Side-chain changes in a minibinder designed against TusA

The target was the sulfurtransferase TusA, a small sulfur-carrier protein. The modelled binding site comprised a helical surface and its adjoining loops.

Target sequence: MPDIHVDIRDHGCPVGNVVDCRGQTCPIPLVEVRKALRRAKPGEVIEVLGTHPSSKKEIPMAVEALKAELISVEGTDTDWKILIRR

Starting minibinder, 92 residues: SLGAFLAHMRRVAKAAPDVLKDKMVELLRENGDHKKADDLERYFNAGQIDKALEIYLSVARRNMGGPNFTDVDMKDLAADTAIGVAINKANQ

Backbone model:
């Protein structure tokens, strides 16, 4: 059966493209983001969840260095979500 | 490789020694590794940069999968540490 729910994820953030790093501190969140970006196909969206304030600042800078697209940074310094497009 | 990691971090240490030291100490303390953070700072201040970097790497390896820690993980760690240093230097 083809999975018809693929189109519900038009932001390019399928279930496997969520990097849940809540409760994790450096270096784990940024390293996991790099791994996710290497696995993602061009145009796919990665959703990163976290609670570590330094990682909230570092991930956007890493995204630019990796030549990926930063879509959004939302939330507080201790409960945030970052969307990245490969 | 270990050699590439140390070479990269030595370049960061040369460019921004106190910022790198403070970043590594901060990360170890945030992970609850206060004794290792103290040891790292002492080695760094004594000019034993490679010993300080090896403490940092040992904590990162433990947190990033232990026996499954790869050379790719090590390269990522170096790059990410450099980014954190760049951010902190910009905020001085």
């Amino acid at each position: 059966m083809p999975d018809i729910h693929v189109d519900i994820r038009d932001h390019g953030c399928p279930v496997g493209n969520v990097v849940d790093c809540r409760g994790q501190t450096c270096p784990i969140p940024l390293v996991e983001v790099r791994k996710a970006l290497r696995r993602a196909k061009p145009g796919e969206v990665i959703e990163v969840l976290g609670t570590h304030p330094s990682s909230k600042k570092e991930i956007p800078m890493a995204v630019e260095a990796l030549k990926a697209e930063l879509i959004s940074v939302e939330g507080t310094d201790t409960d945030w979500k970052i969307l990245i497009r490969r | 490789s270990l050699g590439a990691f140390l070479a990269h971090m030595r370049r960061v240490a040369k460019a921004a020694p106190d910022v790198l030291k403070d970043k590594m100490v901060e990360l170890l303390r945030e992970n609850g590794d206060h004794k290792k953070a103290d040891d790292l700072e002492r080695y760094f201040n004594a000019g034993q940069i490679d010993k300080a970097l090896e403490i940092y790497l040992s904590v990162a390896r433990r947190n990033m999968g232990g026996p499954n820690f790869t050379d790719v993980d090590m390269k990522d760690l170096a790059a990410d540490t450099a980014i954190g240093v760049a951010i902190n230097k910009a905020n001085q």

Within the site, TusA presented nonpolar residues (including P27, I28, L30, V31, M61 and A62), a basic cluster (R34, K35 and R38), the acidic E58 and the polar T25 and H52. All structures and outcomes below were computed from a structural model, and remain plausible but untested predictions. Each mutant was compared with its parent, the best design at that point, and a change was carried forward only where stated. All changes were in the binder.

The starting design had no reliably placed complex, so the contacts of its residues were unknown. The first mutant, I83→V, shortened a branched side chain in helix 5. It was about level with the parent by the score, and its placement remained uncertain.

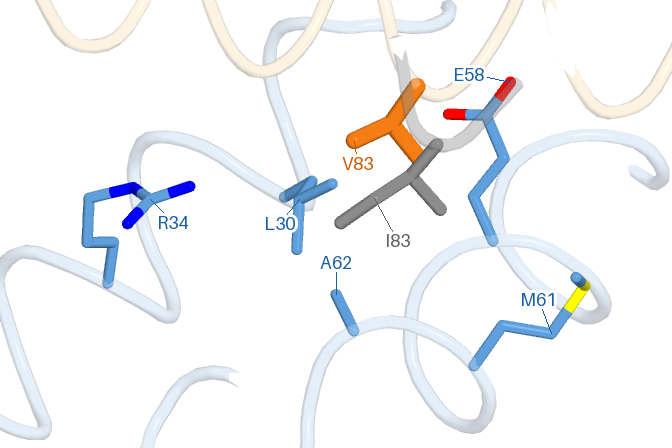
I83→V, with the old side chain in gray, the new one in orange and target L30, R34, E58, M61 and A62 in blue. Here and below, any dashes link polar atoms that lie close in one sampled model; the description keeps to bonds found in a majority of the models.

M64→G removed a flexible, nonpolar side chain from helix 4. The change was computed to be unfavorable. No dependable pose emerged, although glycine's tendency to loosen helices may have contributed.

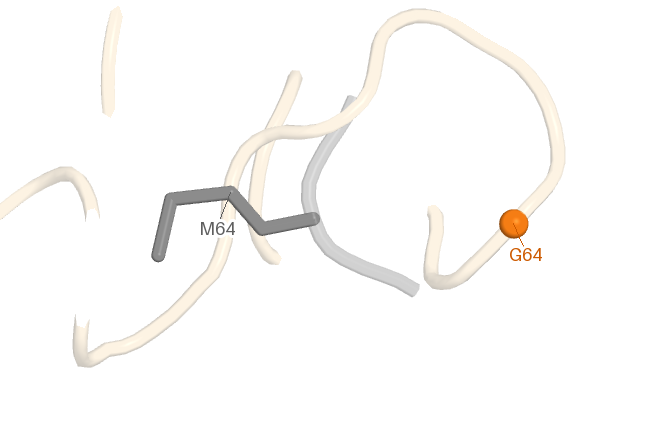
M64→G, with the old binder overlaid on the new pose and no target residue near enough to draw.

D73→L exchanged an acid in helix 5 for a hydrophobic residue. This mutant was inferior by the score. Its docking was also unresolved, leaving the lost charge as only a possible cause.

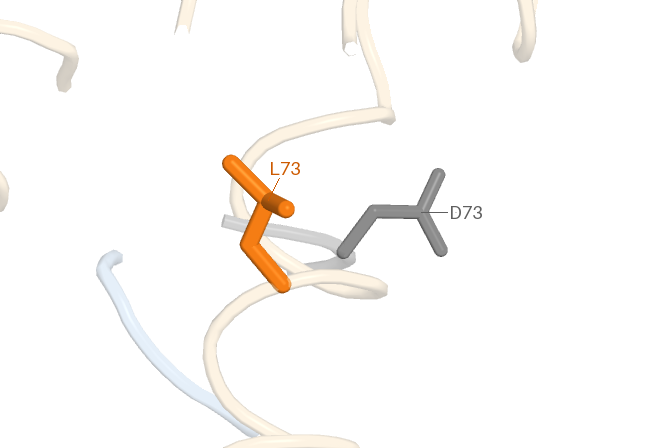
D73→L, with the old binder overlaid on the new pose and no target residue within drawing range.

I83→Q put a polar amide in place of the helix 5 isoleucine and was computed to be unfavorable. No contacts could be assigned, but the tolerance of valine suggested that this position preferred a nonpolar side chain.

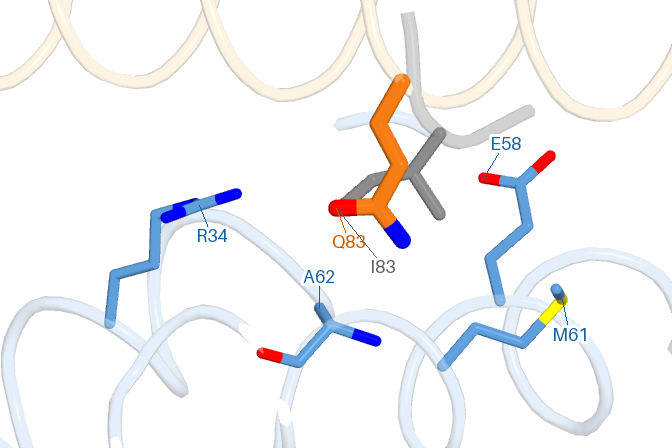
I83→Q with target R34, E58, M61 and A62.

D73→I replaced the helix 5 aspartate with a β-branched hydrocarbon. The mutant was inferior by the score and still lacked a reliable pose. As with leucine, hydrophobic bulk seemed a poor substitute for the carboxylate.

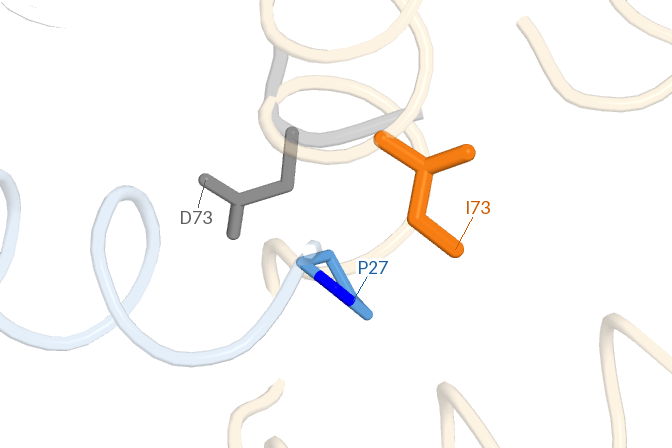
D73→I with target P27, the old binder overlaid on the new pose.

M64→W introduced a large indole ring into helix 4. It was computed to be unfavorable, again without a settled complex. Together with the glycine result, this hinted that methionine's intermediate size or flexibility suited the position.

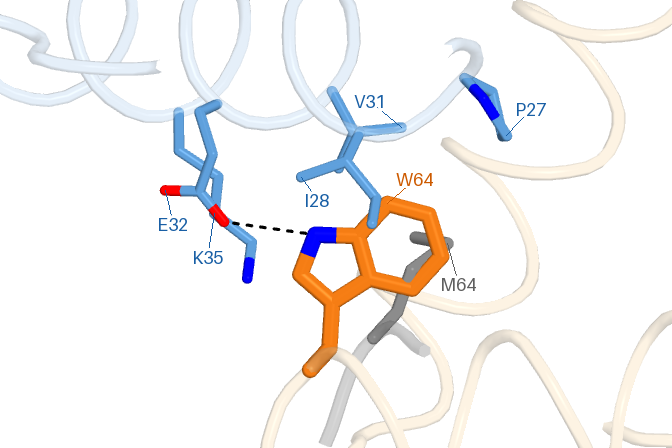
M64→W with target P27, I28, V31, E32 and K35.

V72→Y replaced a small, β-branched residue in helix 5 with a phenolic one. The mutant was superior by the score and became the parent. The binder could now be placed on TusA, yet Y72 made no persistent contact with it, so direct interactions did not explain the gain.

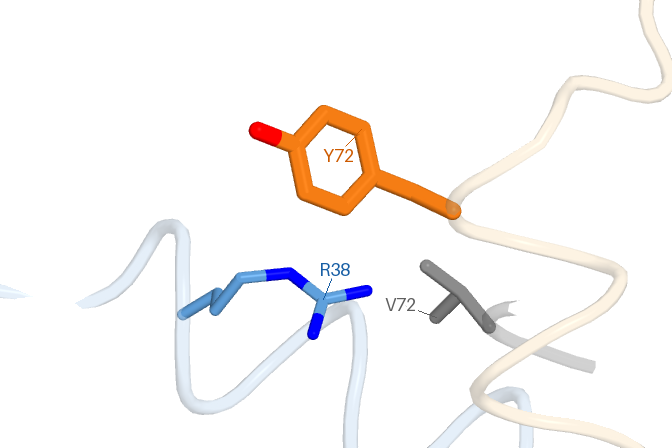
V72→Y with target R38.

N88→R altered a helix 5 asparagine that grazed target E58. The change was computed to be strongly unfavorable, and the pose became uncertain again. Although arginine could in principle pair with the glutamate, its length may have been difficult to accommodate.

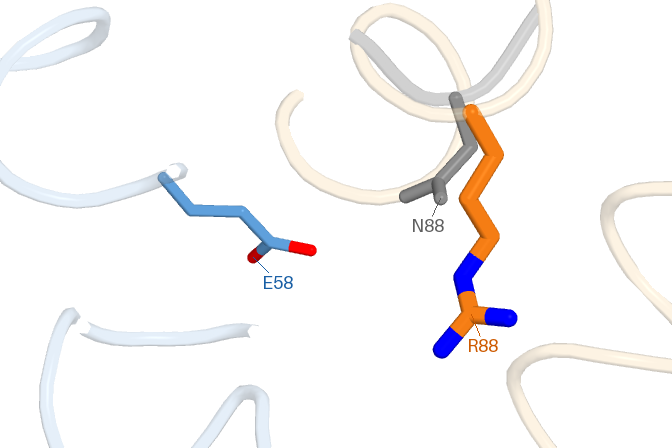
N88→R with target E58, the mutant overlaid on the parent's pose.

L27→F enlarged a helix 2 leucine that rested against target T25. This mutant was far superior by the score and was carried forward. F27 lay against target C26, P27 and I28. Elsewhere, binder N31 gained a hydrogen bond to target T25, while binder Y56 and I83 met target P27 and A62, respectively. The flat ring probably fitted the surface around the proline better and helped seat the rest of the binder.

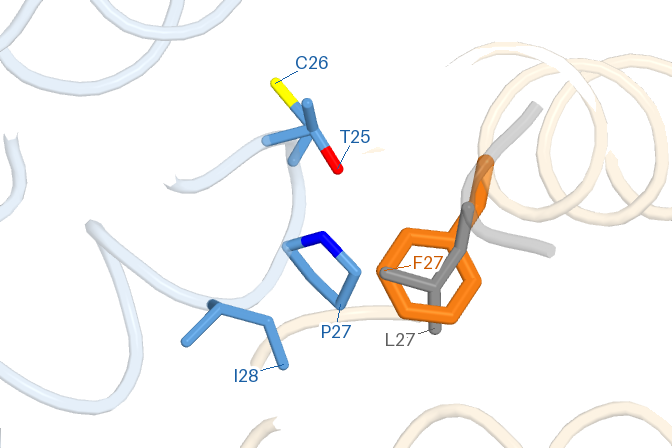
L27→F with target T25, C26, P27 and I28.

F27→W expanded the ring that covered target C26, P27 and I28. It was computed to be strongly unfavorable. W27 touched target T25, P27 and I28 and formed hydrogen bonds to T25 and the C26 backbone, while binder D76 and L77 gained contact with target V31 and P27, respectively. However, binder E30 lost its hydrogen bond and packing with target H52, and binder D80 lost its packing against target R34. The larger ring apparently gained local interactions at the expense of the wider fit.

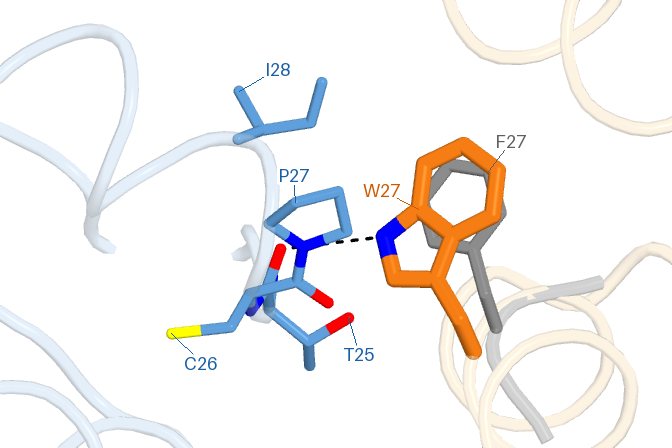
F27→W with target T25, C26, P27 and I28.

Y72→Q replaced the helix 5 tyrosine, which had no consistent target partner. The change was computed to be favorable and was retained. Q72 lay against target R38, suggesting that a flexible, polar side chain suited this charged surface better than tyrosine or valine.

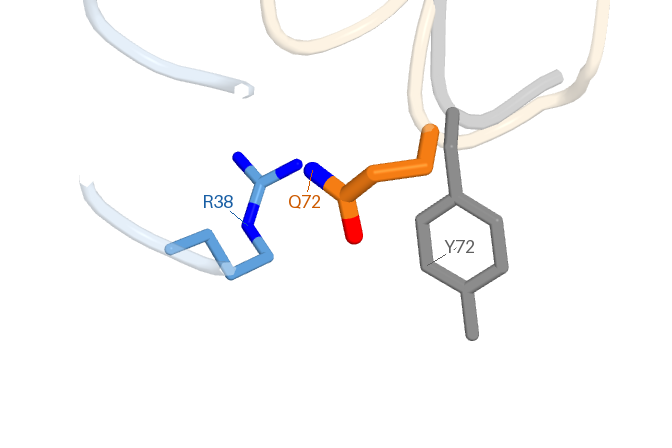
Y72→Q with target R38.

K23→H changed a helix 2 lysine that formed a salt bridge with target E58. The result was essentially neutral by the score, and lysine was kept. H23 only brushed target C26 and P27, while target E58 lost the salt bridge, its packing with binder I87 and its hydrogen bond with binder N88. The contacts did not explain why these losses cost so little.

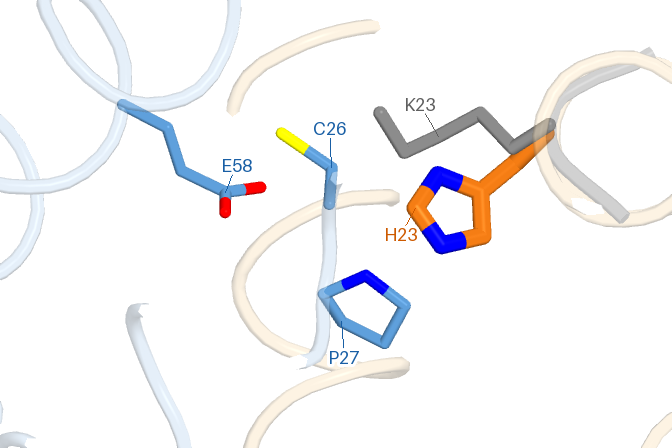
K23→H with target C26, P27 and E58.

M24→F placed a ring at a helix 2 position with no lasting target contact. The mutant was inferior by the score. F24 likewise had no steady partner, but binder E26 gained a hydrogen bond to target S54, binder I87 traded target E58 for A62, and binder N63 lost contact with target I28. The effect was probably indirect, perhaps through altered packing within the binder.

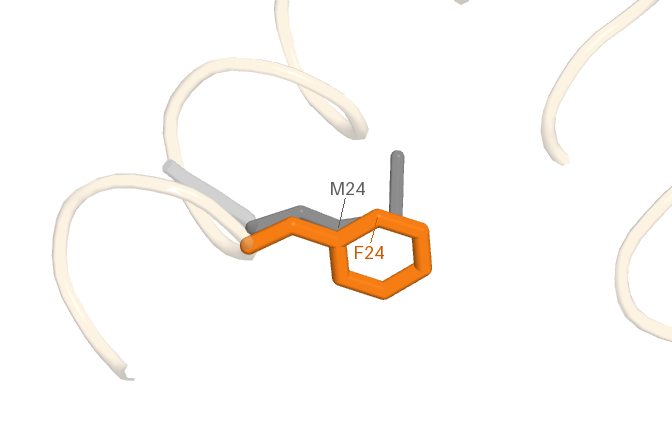
M24→F, with no target residue close enough to be shown.

D76→Y replaced a helix 5 aspartate that lay against target R34 and formed a salt bridge with target R38. It was computed to be unfavorable. Y76 contacted target V31, R34 and K35, but the salt bridge disappeared, as did the packing of binder Q72 against target R38 and of binder E30 against target T25. Charge pairing seemed more valuable here than aromatic surface.

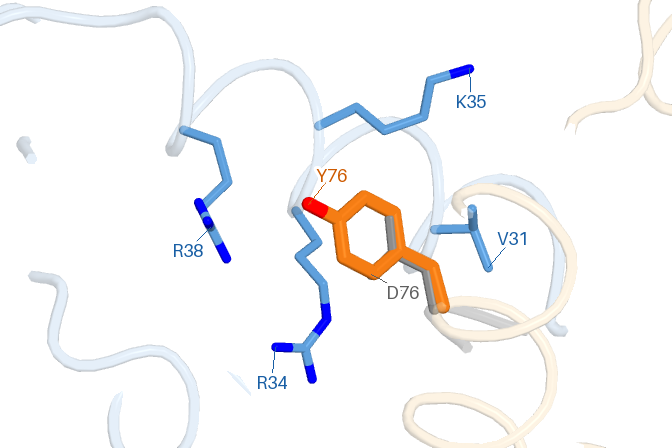
D76→Y with target V31, R34, K35 and R38.

D73→G removed a helix 5 side chain that, in this parent, formed a salt bridge with target K35. The mutant was far inferior by the score. G73 made no stable target contact, and binder E30 lost its packing against target H52. A need for negative charge would also fit the earlier leucine and isoleucine results, and glycine may additionally have weakened the helix.

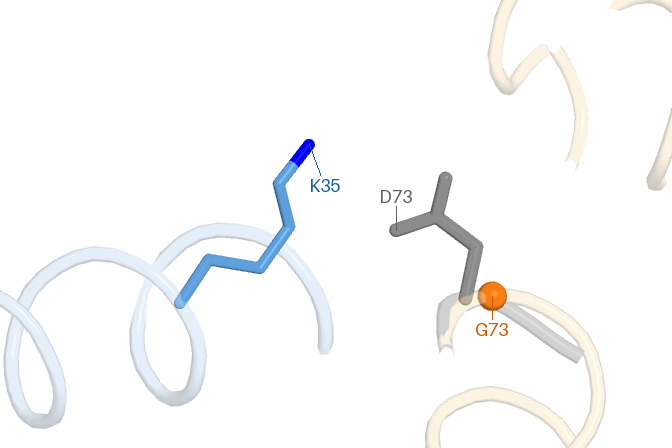
D73→G with target K35.

N63→L exchanged a helix 4 amide that touched target I28 for a hydrocarbon of similar size. The change was computed to be favorable and was kept. L63 preserved that contact, and binder I87 gained one with target A62. Leucine was probably a better match for the nonpolar isoleucine, and it also tends to favor helices more than asparagine does.

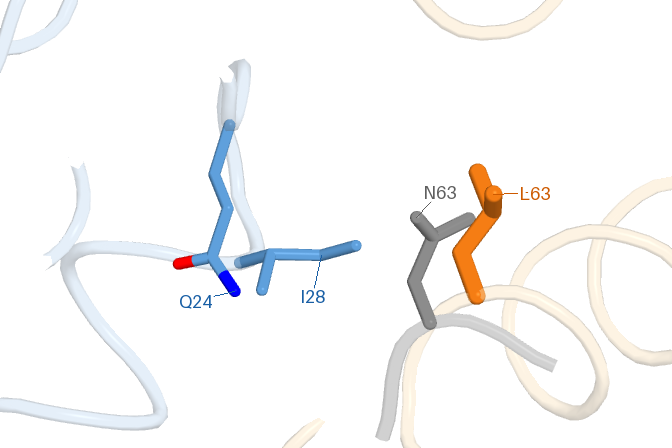
N63→L with target Q24 and I28.

L77→P altered a helix 5 leucine in marginal contact with target P27 and V31. It was computed to be strongly unfavorable, and the binder could no longer be placed reliably. Proline lacks a backbone amide hydrogen and probably distorted the helix that carried much of the interface.

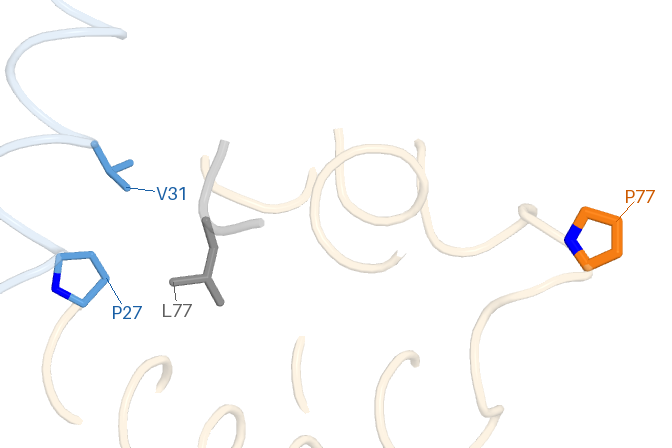
L77→P with target P27 and V31, the mutant overlaid on the parent's pose.

The best design overall combined L27→F, N63→L and V72→Q, the last by way of tyrosine. It was far superior to the start by the score, and its interface was predicted with confidence.

Final sequence: SLGAFLAHMRRVAKAAPDVLKDKMVEFLRENGDHKKADDLERYFNAGQIDKALEIYLSVARRLMGGPNFTDQDMKDLAADTAIGVAINKANQ

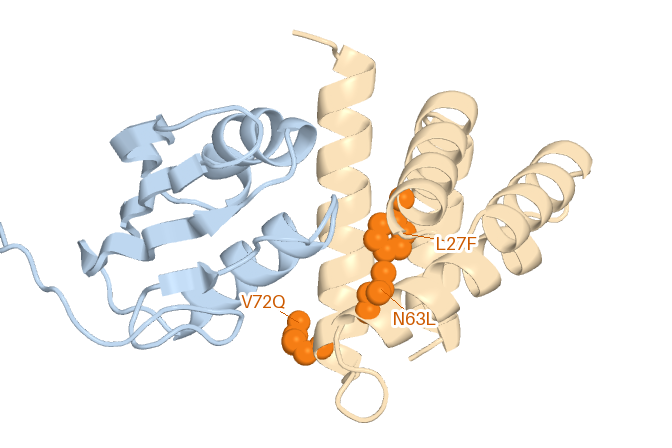
The final complex, with TusA in pale blue, the binder in pale orange and the side chains that differ from the start as orange spheres.

Taken together, the predictions favored a binder that covered the nonpolar surface of TusA with hydrophobic side chains of suitable size. Phenylalanine was preferred at binder position 27, against target C26, P27 and I28. Leucine at 63 and methionine at 64 both met target I28, with the methionine also reaching V31. Binder I83 lay against target L30 and A62, and binder I87, which was never varied, against target E58, M61 and A62.

Around these contacts, the predictions favored aspartates at binder positions 73 and 76, paired with target K35 and R38, along with glutamine at 72 beside target R38 and asparagine at 88 hydrogen-bonded to target E58. Binder D80, E30 and N31 made polar contacts with target R34, H52 and T25, respectively, but were not tested, while the salt bridge from binder K23 appeared dispensable. The changes to avoid were tryptophan at 27 or 64, phenylalanine at 24, glutamine at 83, arginine at 88, loss of the acids at 73 and 76, and helix-disrupting glycine or proline at 64, 73 or 77.